# Reading the interface between a minibinder and an HxlR-type protein

The target was an HTH hxlR-type domain-containing protein from Paracoccaceae.

Target sequence: MAQSPAALPFPADVMSSRCPSREVLRQMTSRWGLLVLIALRDETLRFAEIRRRIDGVSERMLSETLGNLVRLGLVTRQDHGEVPPRVDYTLTPLGHEAAERLFAFARWIEDSLPDFAVGDPSLPTP

Starting minibinder sequence: SNKLSRKEIIELHKEQTEFLEFAAELFEALKSAGALSEEQKERFPKMFAELIELFAKIIQNQLENS

Predicted complex (target, then binder):
């Protein structure tokens, strides 16, 4: 209603840029969090493998994102106890549900936004 | 541990609620602007319910694994 006028900024920008107090949820629904969940959908990956799949993510941001996804119970971090160290990341069953549901929402947004309002279906909401 | 504190769980719930409110407001704005196909209007309620269910499961997981 009040948030629908064509002259207003795209709602995703308002949600992502103007709400810094939402850091915990932002990690789960952020661009990086969604992309990590997607990268892990079909397989267990190491940190470097995840990073290579996500264009533009820094090591620091990926480490923070993975740590928060582990704390949320969406990702399992497994240290195999080897020398040299080998650490794997895997979705939990809840992480698979999150990936599926958040991806469906992102797809719905991309399919629903006309070019005149956003112009780029690749822009995920947080 | 690798889990949220009780204070963090409360904050997470508030943020989940705000996200869901945003999603609902986005849907109404797009619908009012005529930007949604009939298929997209039909899909949103189910998708929205599934997000609510997911968010509840995330909270439940934090509370049950204490």
């Amino acid at each position: 209603m009040a948030q629908s006028p064509a002259a207003l900024p795209f709602p995703a920008d308002v949600m992502s840029s103007r709400c810094p107090s939402r850091e915990v949820l932002r990690q789960m629904t952020s661009r990086w969090g969604l992309l990590v969940l997607i990268a892990l959908r079909d397989e267990t990956l190491r940190f470097a493998e995840i990073r290579r799949r996500i264009d533009g993510v820094s090591e620091r941001m990926l480490s923070e994102t993975l740590g928060n996804l582990v704390r949320l119970g969406l990702v399992t971090r497994q240290d195999h106890g080897e020398v040299p160290p080998r650490v794997d990341y895997t979705l939990t069953p809840l992480g698979h549900e999150a990936a599926e549901r958040l991806f469906a929402f992102a797809r719905w947004i991309e399919d629903s936004l006309p070019d005149f309002a956003v112009g780029d279906p690749s822009l995920p909401t947080p | 541990s690798n889990k949220l504190s009780r204070k963090e769980i409360i904050e997470l719930h508030k943020e989940q609620t705000e996200f869901l409110e945003f999603a609902a407001e986005l849907f109404e704005a797009l619908k009012s602007a005529g930007a949604l196909s009939e298929e997209q209007k039909e899909r949103f309620p189910k998708m929205f319910a599934e997000l609510i269910e997911l968010f509840a499961k995330i909270i439940q997981n934090q509370l049950e694994n204490s």

All structures and mutation effects described here came from computation, and none was measured in the laboratory.

## The aromatic patch at target Phe105 and Trp108

The first variant had isoleucine in place of Met47, a residue in the binder's second helix that lay against target Phe105 and Trp108. This mutation was predicted to be advantageous, and the variant became the running best. Ile47 kept both aromatic neighbors and also reached target Ala104. The binder shifted, so that its Arg43 met target Trp108 and formed a salt bridge with target Asp111, while its Glu50 traded a salt bridge with target Arg101 for a backbone hydrogen bond. Isoleucine, branched and less flexible than methionine, may have seated the helix more snugly.

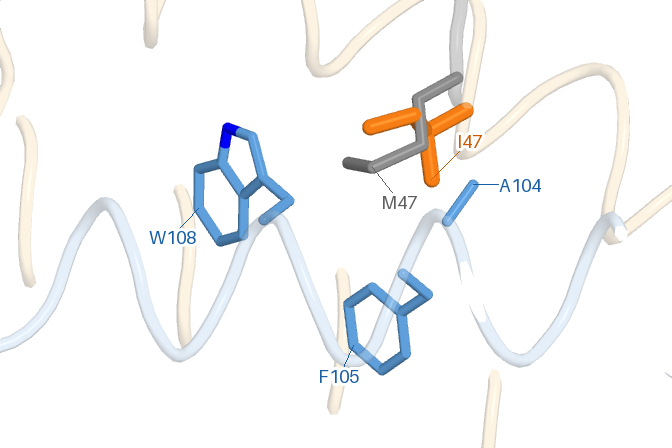
Isoleucine in place of binder Met47 beside target Ala104, Phe105 and Trp108, with the old side chain gray, the new one orange and the target's residues blue. Throughout, dashed lines are the polar contacts of just the one model drawn; the text goes by what most predictions agree on, which may be fewer bonds.

The next variant combined alanine in place of Phe19 with tyrosine in place of Ile47. Phe19, in the binder's first helix, had touched target Leu102 and Phe105, while Ile47 had covered target Ala104, Phe105 and Trp108. The pair was predicted to be severely damaging and was dropped. The binder moved again, leaving Ala19 against target Met28 and Tyr47 out of touch with target Phe105, and binder Leu30 and Leu51 also lost contacts. Removing one ring and inserting another elsewhere probably spoiled the fit, though neither mutation could be blamed alone.

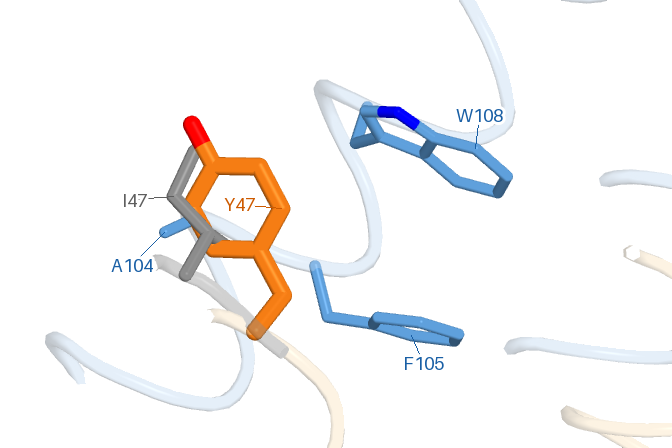
Tyrosine in place of binder Ile47, with target Ala104, Phe105 and Trp108.

## Along the binder's two helices

Methionine in place of Leu26 was tried together with histidine in place of Leu51. From the binder's first helix, Leu26 had rested on target Ile109; from the second, Leu51 had met target Arg101, Leu102 and Phe105. The result was predicted to be highly damaging, and the running best stood. The binder could not be placed reliably, so no new contacts could be read. Burying a polar histidine among largely nonpolar neighbors was a plausible cause, but the methionine might also have contributed.

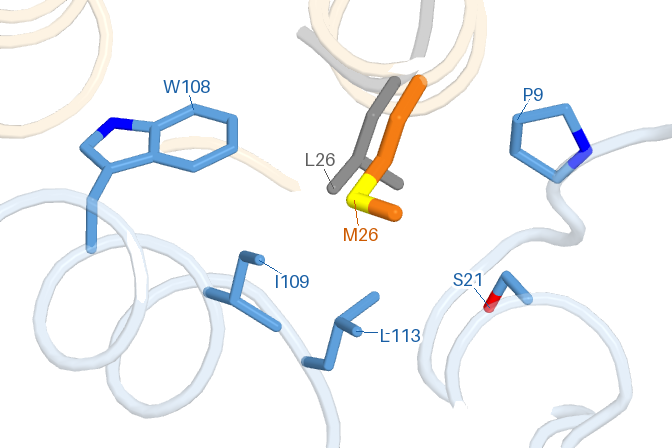
Methionine in place of binder Leu26, with target residues including Trp108, Ile109 and Leu113.

Another variant carried glutamine in place of Asn2 and tryptophan in place of Leu54. Asn2, in the binder's opening loop, had only grazed target Val70 and Arg71, whereas Leu54 in the second helix had nestled against target Glu97, Ala98 and Arg101. Predicted to be strongly damaging, this combination was left behind. Its position on the target was too uncertain to interpret. Tryptophan may have been too bulky for the space leucine had filled, although its effect was not separated from that of the glutamine.

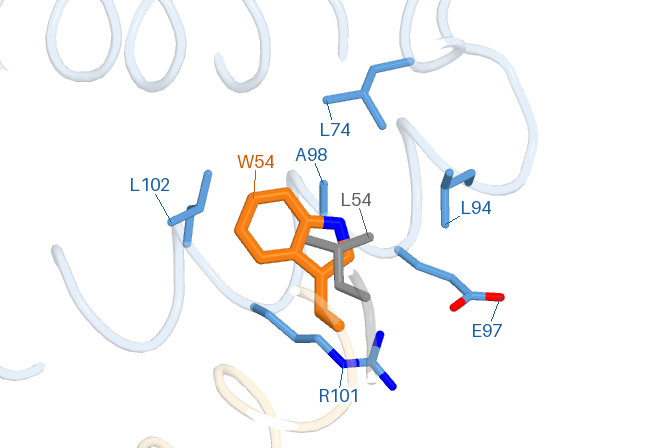
Tryptophan in place of binder Leu54, with target residues including Leu94, Glu97, Ala98 and Arg101.

Next came alanine in place of Glu15 and proline in place of Glu53, one in each binder helix. Glu15 had leaned on target Arg26, and Glu53 had formed a salt bridge with target Arg101. These mutations were predicted to be very damaging, and neither was kept. The new residues made no lasting contact with the target, and binder Leu51 lost target Leu102, although binder Lys57 gained contact with target Glu97. Proline lacks the amide hydrogen that a helical backbone uses for hydrogen bonding, so a disturbed second helix was a reasonable suspicion.

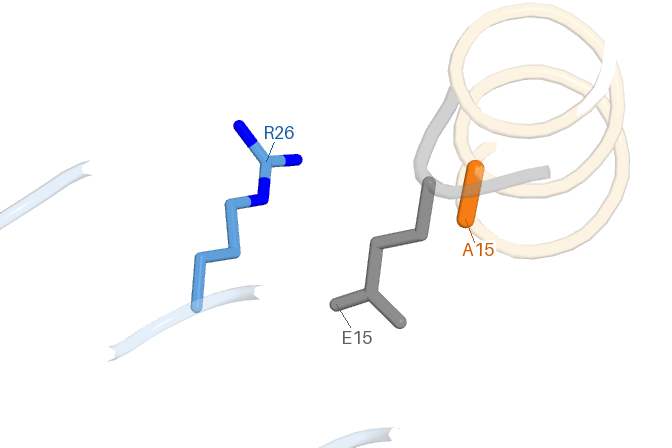
Alanine in place of binder Glu15, with target Arg26.

## Target Trp108 and the binder's first helix

Leucine in place of Phe27 altered a residue in the binder's first helix that had pressed against target Trp108. The mutation was predicted to be damaging, so phenylalanine stayed. Leu27 still touched the tryptophan, and binder Gln40 even gained contact with target Asp111, so the contacts alone did not explain the result. An aromatic ring may have matched the broad indole of tryptophan better than the smaller leucine did.

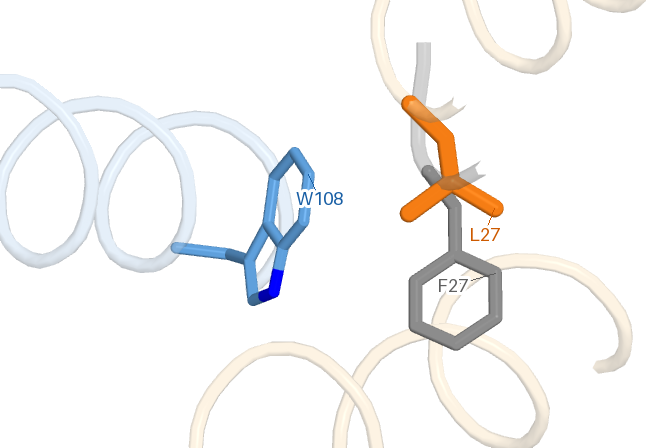
Leucine in place of binder Phe27, with target Trp108.

The same helix then received arginine in place of Glu18 and tryptophan in place of Phe22. Glu18 had formed a salt bridge with target Arg26 but also sat near the negative charge of target Glu23. Phe22 had merely brushed target Val24 and Gln27. Together the mutations were predicted to be advantageous, and both joined Ile47 in the running best.

Binder Trp22 lay against target Pro11, Phe105, Thr125 and Pro126 and made a hydrogen bond to the backbone of target Pro124. Binder Arg18 sat near target Arg22, another positive charge. The tryptophan looked the likelier source of the gain, since an indole can both stack on prolines and donate a hydrogen bond, but this variant did not separate the two mutations.

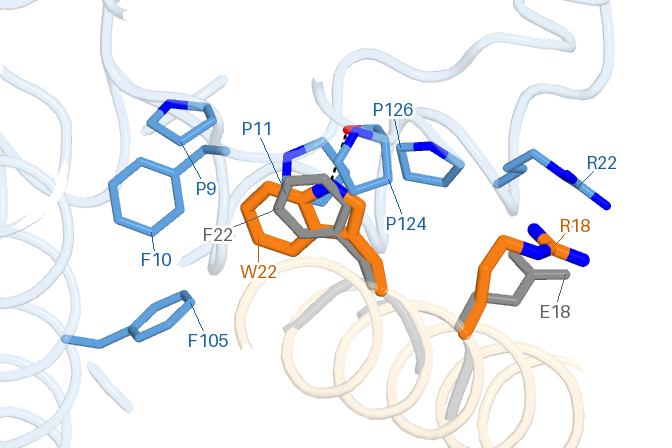
Tryptophan in place of binder Phe22 and arginine in place of binder Glu18, with the old binder laid onto the new pose and target residues including Pro11, Arg22, Phe105, Pro124 and Pro126.

## Near target Met28 and Arg71

On this new background, arginine in place of Lys3 was paired with isoleucine in place of Phe55. Lys3, in the binder's opening loop, had made glancing contact with target Arg71, and Phe55 in the second helix had rested on target Met28. The variant was predicted to be severely damaging and was set aside. Neither replacement held a consistent contact with the target. Because the loop mutation preserved charge at a marginal position, the shorter reach of isoleucine seemed the more probable cause.

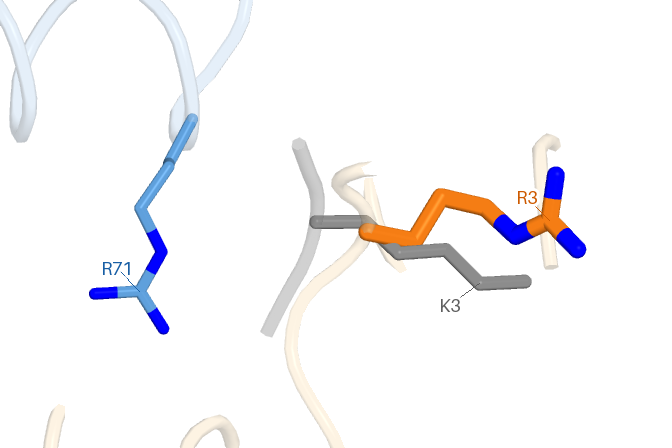
Arginine in place of binder Lys3, with target Arg71.

## The rim at target Arg22 and Pro124

Alanine in place of Glu15 returned, now alongside arginine in place of Glu25, also in the binder's first helix. In the current running best, Glu15 formed a salt bridge with target Arg22, and Glu25 touched target Pro124. The pair was predicted to be tolerated, with little difference either way, and the running best was retained. Neither new residue engaged the target steadily, suggesting that the old contacts were dispensable. This also cast more suspicion on the earlier proline, although that had been tried on a different background.

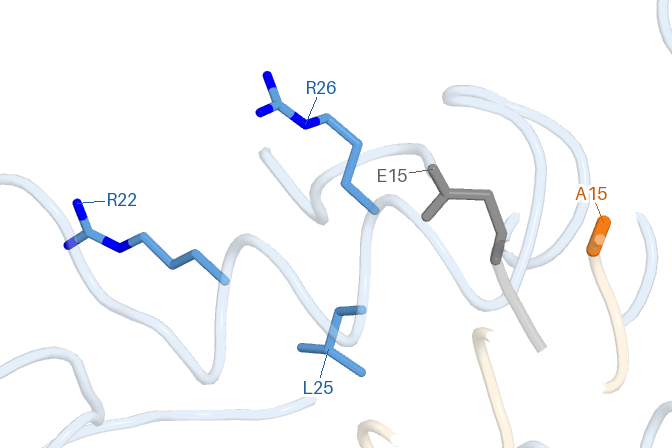
Alanine in place of binder Glu15, with target Arg22, Leu25 and Arg26.

Arginine in place of Glu25 was then tried alone, at the binder position next to target Pro124. It too was predicted to be tolerated, and was not adopted. This time Arg25 kept the contact with the proline. Since opposite charges served about equally well, charge probably mattered little here.

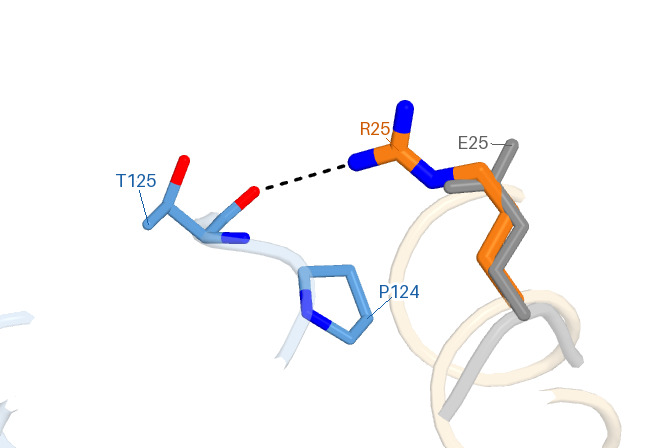
Arginine in place of binder Glu25, with target Pro124 and Thr125.

## Around target Arg101 and Phe105

A further variant had isoleucine in place of Phe19 and aspartate in place of Glu50. Binder Phe19 by now lay among target Phe10, Pro11, Thr29 and Phe105. Glu50, in the binder's second helix, touched target Arg101 and shared a backbone hydrogen bond with it. The combination was predicted to be damaging and went no further. Asp50 preserved the glutamate's interactions, but Ile19 only skimmed target Thr29, and binder Leu51 lost target Arg101. The contacts pointed toward the missing ring as the cause.

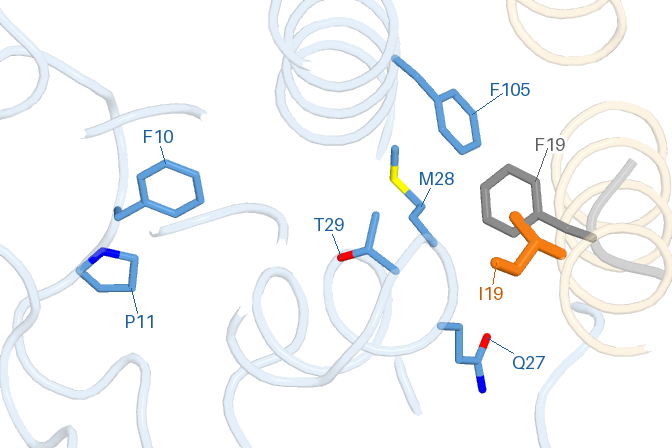
Isoleucine in place of binder Phe19, with target residues including Phe10, Pro11, Thr29 and Phe105.

Glycine in place of Glu50 removed the binder side chain that had lain along target Arg101. This was predicted to be tolerated, leaving the running best unchanged. Gly50 hardly reached the arginine, and binder Lys57 no longer sat close to that like charge. Either the glutamate had contributed little, or reduced repulsion offset its loss.

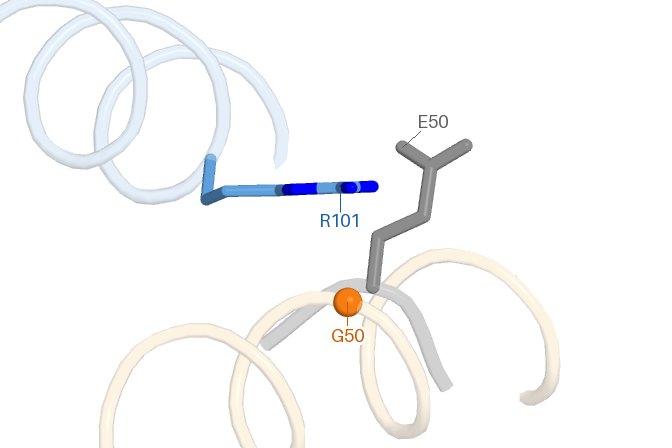
Glycine in place of binder Glu50, with target Arg101.

Aspartate in place of Glu50, now by itself, shortened the same binder side chain beside target Arg101. The mutation was predicted to be tolerated, without a gain to carry forward. Asp50 kept both the contact and the backbone hydrogen bond. By inference, the damage in the earlier pairing came mainly from isoleucine in place of binder Phe19.

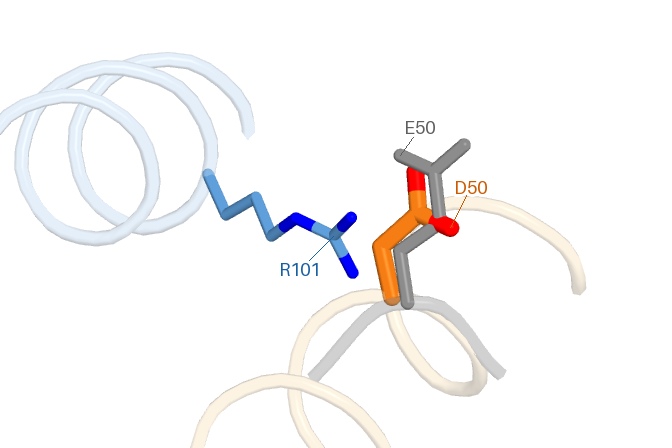
Aspartate in place of binder Glu50, with target Arg101.

## The charged edges

Leucine in place of Ala35 was combined with glutamine in place of Arg43. Ala35, in the loop between the binder's helices, had lightly touched target Ser112. Arg43, in the second helix, had lain on target Trp108 and formed a salt bridge with target Asp111. This variant was predicted to be damaging and was discarded. Leu35 remained at the fringe, while Gln43 kept the tryptophan contact but, being uncharged, lost the salt bridge. That loss offered the simplest explanation, though an effect of leucine on the loop could not be excluded.

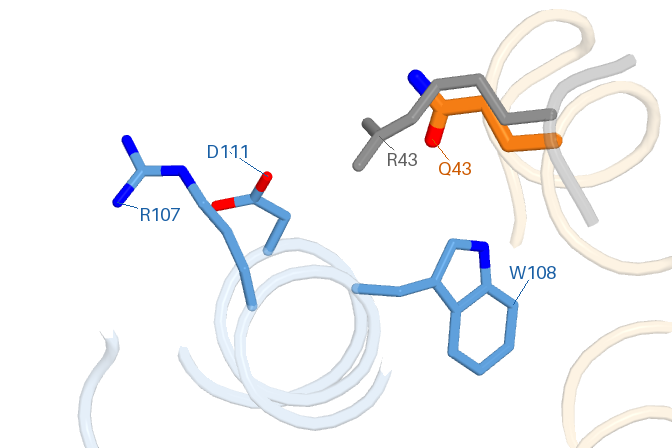
Glutamine in place of binder Arg43, with target Arg107, Trp108 and Asp111.

Arginine in place of Glu53 reversed the charge of a binder residue that had paired with target Arg101. The reversal was predicted to be tolerated, and the running best kept its glutamate. Arg53 found no stable partner, but binder Glu50 took up a salt bridge with target Arg101, giving up its backbone hydrogen bond. Binder Ala29 and Leu30 also reached target Pro124 and Leu123, respectively. These adjustments may have compensated for the lost pairing.

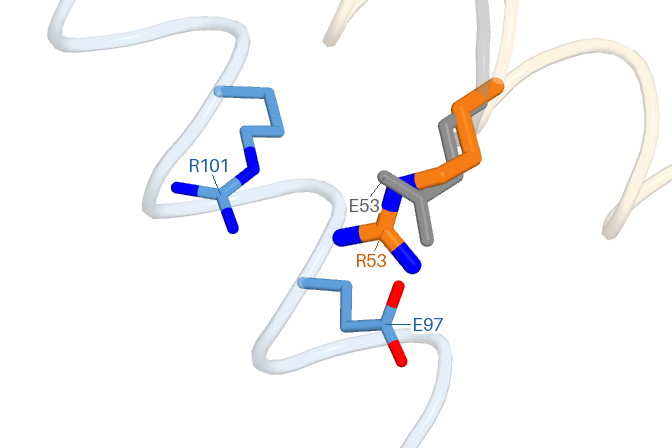
Arginine in place of binder Glu53, with target Glu97 and Arg101.

Histidine in place of Arg18 changed the binder residue that had sat near the like charge of target Arg22. Predicted to be tolerated, it did not displace the running best. His18 had no persistent contact with the target. Arginine itself therefore seemed unnecessary for the earlier gain, which fitted a leading role for binder Trp22, although removing Glu18 might also have helped.

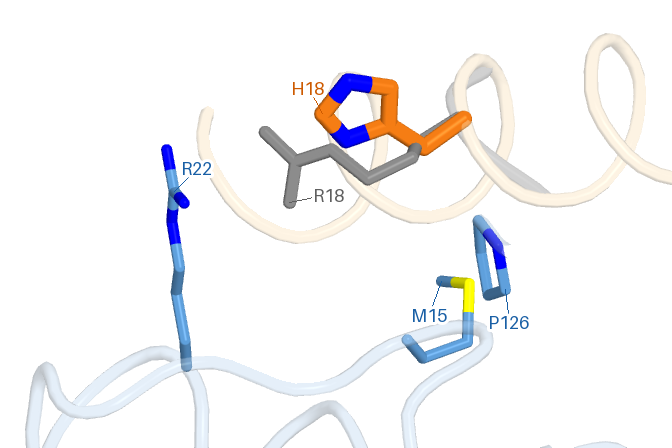
Histidine in place of binder Arg18, with target Met15, Arg22 and Pro126.

## The interface as a whole

The best design overall carried arginine in place of Glu18, tryptophan in place of Phe22 and isoleucine in place of Met47. Relative to the start, this set was predicted to be strongly advantageous, and the interface was modelled with confidence.

Final minibinder sequence: SNKLSRKEIIELHKEQTRFLEWAAELFEALKSAGALSEEQKERFPKIFAELIELFAKIIQNQLENS

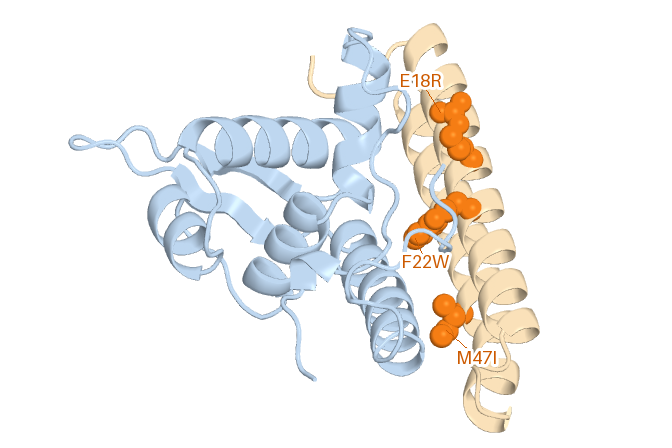
The whole final complex, with the target pale blue, the binder pale orange and the side chains that differ from the start shown as orange spheres.

The predictions favored a closely fitted hydrophobic face around target Phe105 and Trp108. On the binder, that meant isoleucine at 47, phenylalanine at 19 and 27, and probably tryptophan at 22 to reach the target's loop prolines. Paired mutations gave less direct support for keeping binder Phe55 against target Met28, leucines at binder positions 26, 51 and 54, and a positive side chain at 43 opposite target Asp111.

Binder positions 15, 18, 25, 50 and 53 were more permissive, each accepting a loss or reversal of charge in at least one variant. The predictions argued against shrinking the binder's contacting aromatic residues and, more tentatively, against large rings at 47 or 54, a polar side chain at 51, or proline within the second helix.